Q: A glutamate stands out among the small, uncharged residues of this site. The target is a DUF11 domain-containing protein from Geomonas silvestris, and the binder is an 86-residue minibinder.

Target: MNAAILVSEAVRNLTKGGVFATSASVLPGELLEYRMSVTNAGTLPASSVTLTSPLPGNSSTVPSTLRISTSPSGDGPPCAAALCGTLQGAAGNLVARLGSGATESSGGTLQPGKTLYVFFRVKVE

Starting binder: LRPGTEYTVHALRPLREYRSDDGVTGQVYVSDDGKTLRDVALHFEGPDGAASIQLRRLRDAPADADEIEVDGVRFHLSAPLDPEEV

In silico complex, binder last:
């Protein structure tokens, strides 16, 4: 019996006031927001959960927009790090260390049936 | 990108679930709409050991392949995944 981690992604055009969907139209200079969903769909806890993603091409990260939440809404409050994990934006990469007990250097625990949402915003160049 | 021109960006979407011969389960997300998507890596540990999933364009196999190889491990298609999207 293993943990089964599912990852999905949605995007919205924040400048145009769009909703999260599988695609979005964008003009250079507009803001996009990505939501990555990480779900433990298994029956056992997953530990050391770490998500690494290169940033989308033709874009730059908007500082201070990286967050982790238990809500799928782009307008909901961020989750405290001790409960949900930590998020790092580095040049060219996003690293999210997810789950309870996550630190800046290790992922945490994601219990069965739980979903965490990672949000970040980019400006299209 | 050209100023004043609209482009379409695509979020990554789940496509298929695969299993290795050793019983390790992975998910591979494949985009076949002509643009390179971001490679996404997920690493976690379960009771049976560490697992890793990378989301990338499959350069060594067709998008409809029944079998893929990731980091030297051969995976077989087990079931299509339904997207969990808004």

How do they meet?

A: Binder strands pair with exposed strand edges on the target, and binder R38 forms a salt bridge with that glutamate, E9. All structures and outcomes here are model predictions, untested by experiment.

Q: Should I expect binder substitutions T5R/V9F/H43I/L55I to boost binding?

A: Yes, a boost is likely, making this the running best. F9 keeps its backbone pairing with target A24 and reaches target V26 and V124, plausibly filling a hydrophobic patch better than valine. The pose shifts: I43 gives up pairing with target T50 to touch I5, while I55 pairs with target T52. R5 only grazes the target. No single substitution can take the credit.

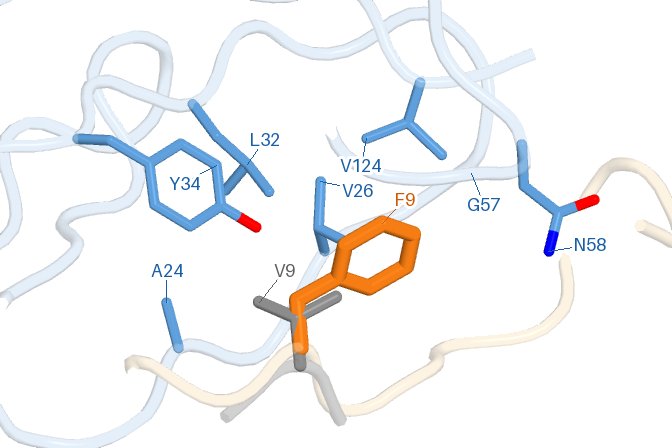
V9F near target V26, L32 and V124, with the old side chain gray, the new one orange and target residues blue. These views use one predicted model apiece and draw its polar contacts as dashes; the description keeps to bonds found in a majority of the models.

Q: What is the expected affinity change for Q27D/I53E?

A: A decrease, with no reliable pose. Binder Q27 hydrogen-bonds to the backbone of target I5, and binder I53 nestles among target I5, V7, V38 and L51. Burying a charge there would probably be costly.

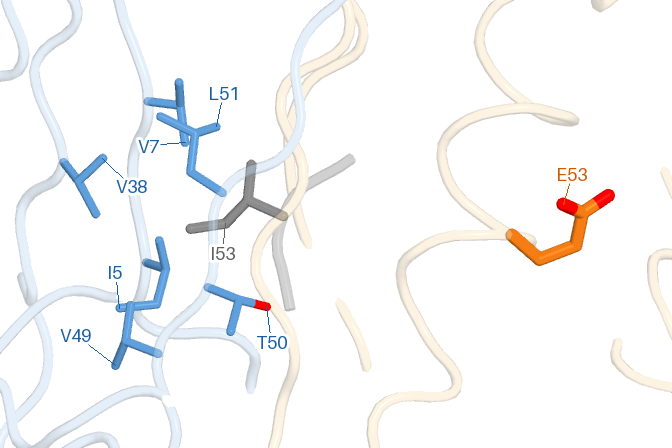
I53E laid onto the earlier pose, near target I5, V7, V38 and L51.

Q: Does P14V/G49N enhance binding?

A: No, predicted binding is about the same, so the running best stands. V14 loses proline's contact with target S8. N49 keeps its backbone pairing with target S47 and adds contacts with target A3 and L44, to no evident benefit.

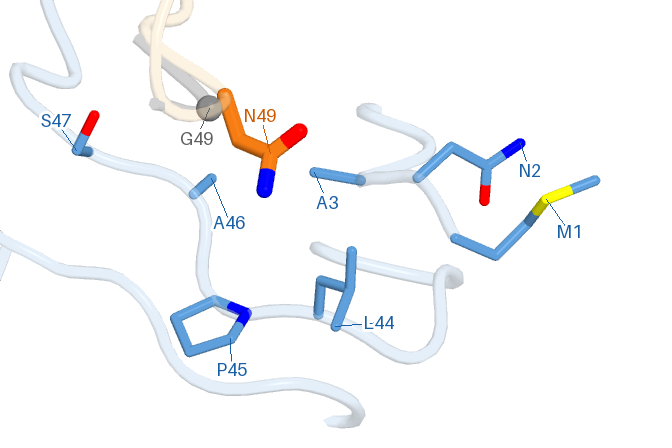
G49N near target A3, L44 and S47.

Q: Is A51V going to bind worse?

A: No, it is predicted to bind better and becomes the running best. Valine keeps alanine's contact with target I5 and pairing with S47 and T50, and also reaches target A46. Its branched side chain suits a strand and probably fills spare room.

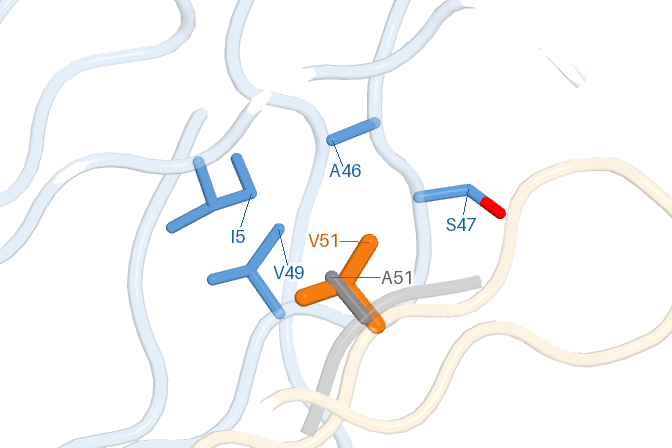
A51V near target I5, A46 and S47.

Q: Should I expect I53Q to boost binding?

A: No, expect a steep decline, and the pose is uncertain. This lone substitution replaces the isoleucine lodged among target I5, V7, V38 and L51. Even an uncharged polar group seems ill suited to that cluster.

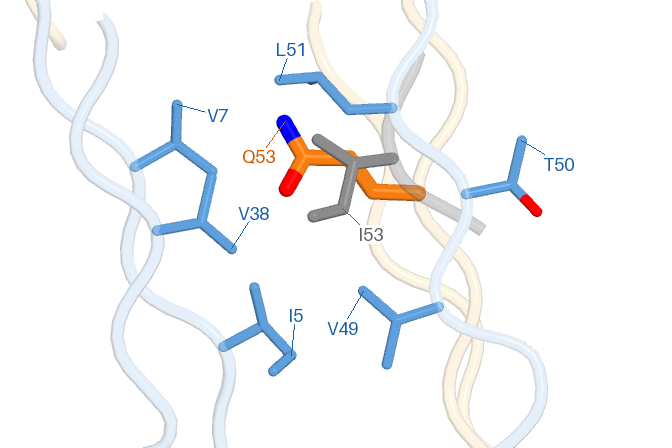
I53Q near target I5, V7, V38 and L51.

Q: What is the expected affinity change for E6S/F9L/R13S/I55Y?

A: A decrease. S6 loses the salt bridge to target K16, S13 lets go of target T22, and L9 forfeits phenylalanine's packing and backbone pairing. Y55 trades target L51 for V7. The combined losses may explain the decline.

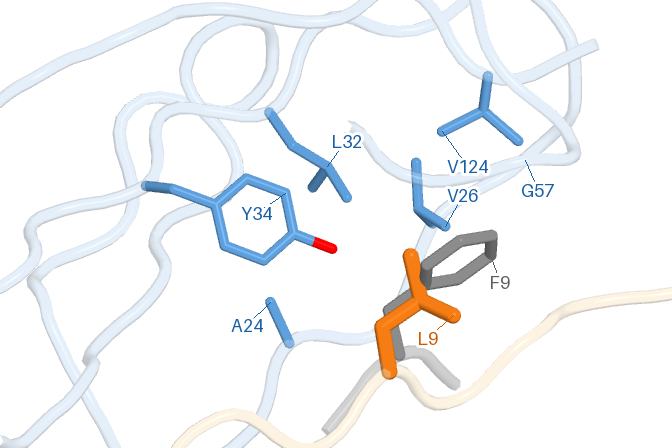
F9L near target A24, V26, L32 and V124.

Q: Does R19Q/Y29L/P80L enhance binding?

A: Yes, it is predicted to, and it becomes the running best. L29 rests against target V7, where tyrosine has no steady contact in the preceding design. That hydrophobic match may help, but binder positions 19 and 80, which make no lasting contact, could contribute indirectly.

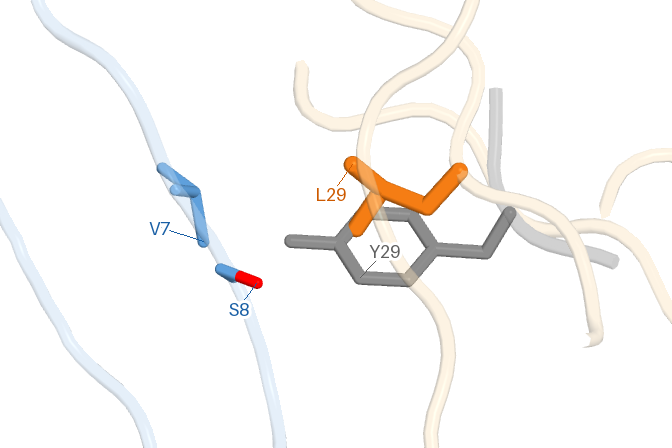
Y29L near target V7 and S8.

Q: Is E6L/Y7R/I53H going to bind worse?

A: Yes, much worse in the prediction. The pose shifts, and H53 loses target V7, V38 and L51, along with the pairing to T52. L6 still touches target S25 and L27, while R7 exchanges target P28 for a hydrogen bond to E125's backbone. Given I53Q, histidine is the likeliest cause.

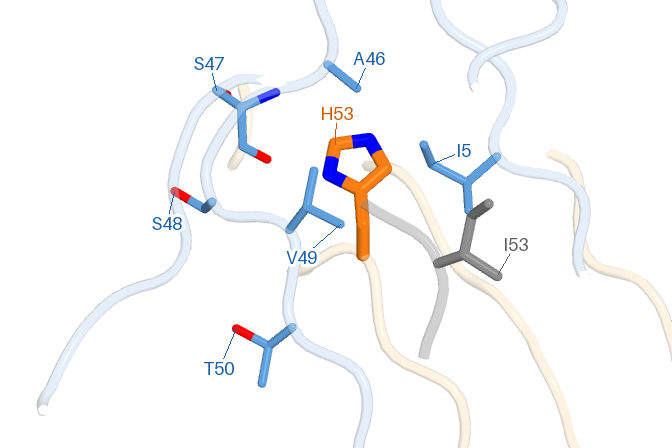
I53H with the old binder laid onto the new pose, near target I5, A46, S47 and V49.

Q: Should I expect R2E/G49N/A50V to boost binding?

A: No, expect a large decline. E2 merely brushes target P28. N49 and V50 keep their backbone bonds to target S47, adding contacts with L44 and S48 respectively. Elsewhere, binder Q27 loses target I5 and L6. G49N is tolerated in an earlier round, so suspicion leans toward the other two.

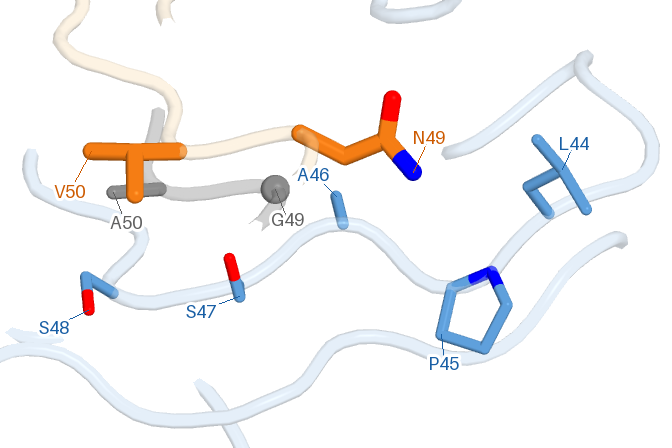
G49N/A50V near target L44, S47 and S48.

Q: What is the expected affinity change for Y7W/F9L/D32S/G49N?

A: A large decrease. L9 keeps target L32 but loses V26 and V124, which W7 now touches instead of P28. S32 releases target T22, and N49 preserves its backbone bonds. Both F9L variants fare badly, suggesting that the ring matters, though neither isolates it.

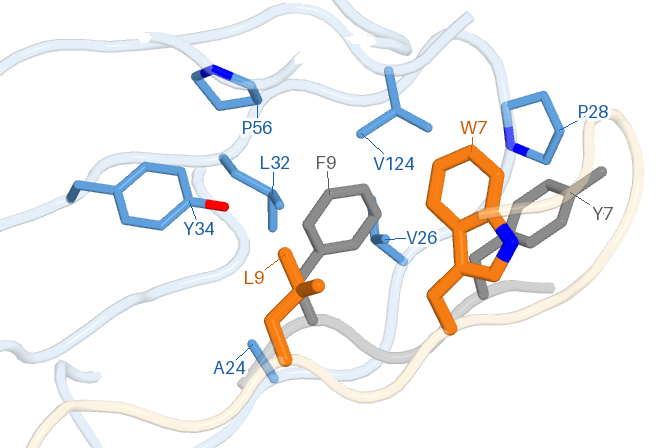
F9L/Y7W near target V26, P28, L32 and V124.

Q: Does L12F/I43V/D48E/L81E enhance binding?

A: No, it sharply reduces predicted binding. F12 adds contacts with target V7, S8 and M36, while V43 and E48 keep their predecessors' contacts. E81 loses leucine's hold on target L6. That hydrophobic loss may matter, but the contacts alone hardly explain so large a drop.

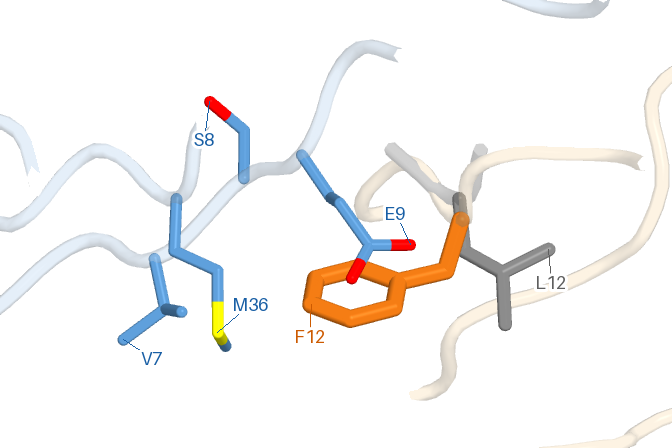
L12F near target V7, S8, E9 and M36.

Q: Is L12F/R13K/P14T/L29V going to bind worse?

A: Yes, worse is the prediction. F12 again spreads over more surface, but loses a backbone bond to target E9. K13 still touches target T22, T14 trades packing for a hydrogen bond to target V7's backbone, and the shorter V29 no longer reaches V7. Weaker packing there is one possible cause.

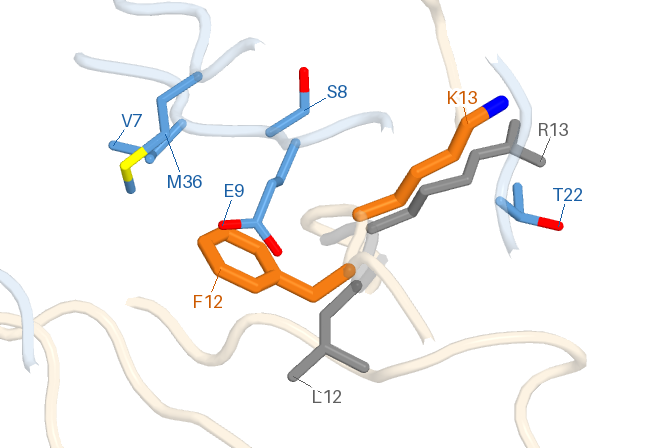
L12F/R13K near target V7, E9, T22 and M36.

Q: Should I expect Q19G/A50F to boost binding?

A: No, expect a marked decline. F50 keeps the backbone bond to target S47 and, like V50, touches S48, so bulk here may be unwelcome. Binder position 19 still makes no contact, but glycine could destabilize its strand.

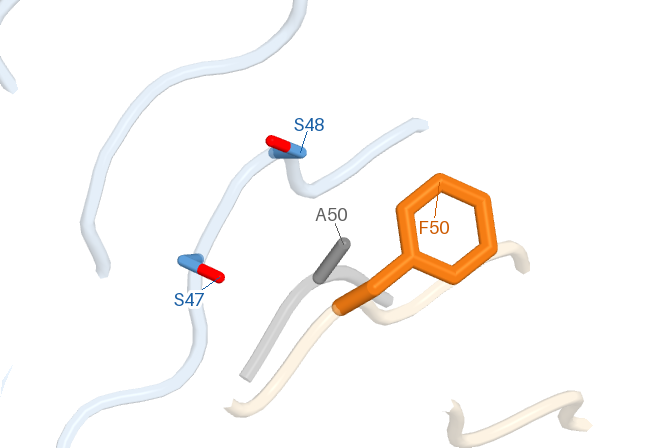
A50F near target S47 and S48.

Q: What is the expected affinity change for E6K/Y7D?

A: None to speak of, and the running best stays. K6 touches target S25 and L27 as glutamate does. D7 loses target P28 but keeps the backbone pairing with V26, which may matter more than the ring.

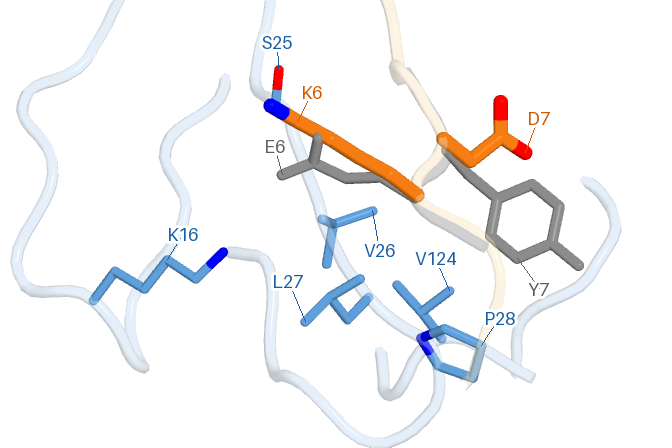
E6K/Y7D near target K16, S25, V26, L27 and P28.

Q: Does Q27L/E45R enhance binding?

A: Yes, the prediction improves, and this becomes the running best. Binder L27 trades glutamine's hydrogen bonds to the target backbone for hydrophobic contact with target L6 and V7. R45 hydrogen-bonds to the backbone of target A3, which glutamate only skims. Either substitution could be responsible.

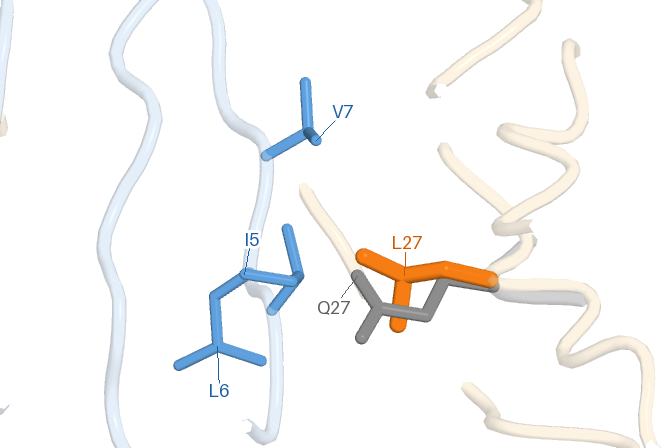
Q27L near target I5, L6 and V7.

Q: Is L12H/A41M/D48N/G49N going to bind worse?

A: Yes, far worse by prediction. H12 gains a side-chain hydrogen bond with target E9 but loses their backbone pairing. M41 presses on target V7 while binder L27 loses L6 and V7, perhaps through crowding. N48 and N49 remain bonded to target S47.

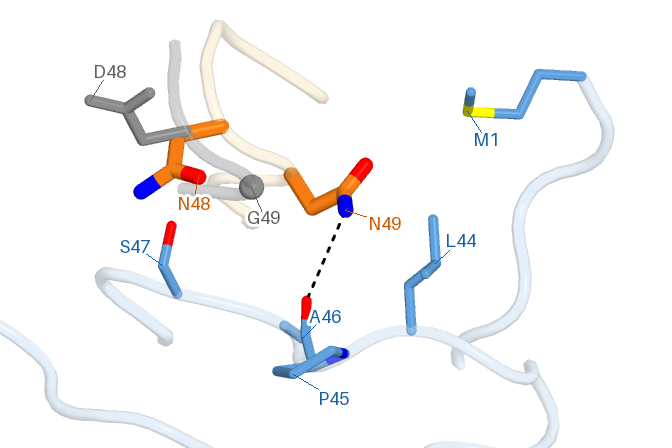
D48N/G49N near target L44, P45 and S47.

Q: Which design is best overall?

A: The one carrying T5R/V9F/R19Q/Q27L/Y29L/H43I/E45R/A51V/L55I/P80L. It is predicted to bind far better than the start, with a confidently modelled interface.

Final binder: LRPGREYTFHALRPLREYQSDDGVTGLVLVSDDGKTLRDVALIFRGPDGAVSIQIRRLRDAPADADEIEVDGVRFHLSALLDPEEV

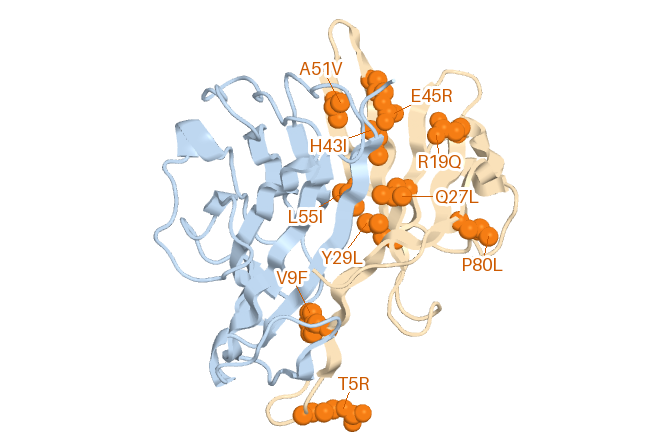
The final complex, with the target pale blue, the binder pale orange and side chains that differ from the start as orange spheres.

Q: What does this target want from a binder?

A: The predictions favor backbone pairing along its strand edges, reinforced by hydrophobic side chains. Binder residues 7 to 12 pair with target V26, A24, T22 and E9, and residues 49 to 55 with target S47, T50 and T52.

The clearest preferences are isoleucine at binder position 53, against target I5, V7, V38 and L51, and valine over alanine at 51. Evidence from combined substitutions also favors phenylalanine at 9 for target V26, L32 and V124, leucines at 27 and 29 around target V7, isoleucines at 43 and 55, and arginine at 45.

The predictions argue against polar or charged residues at binder position 53 and, less certainly, against enlarging A50, shrinking F9 or replacing L12 with a ring. Positions 6 and 7 tolerate some charge changes, and extra contacts alone do not ensure better predicted binding.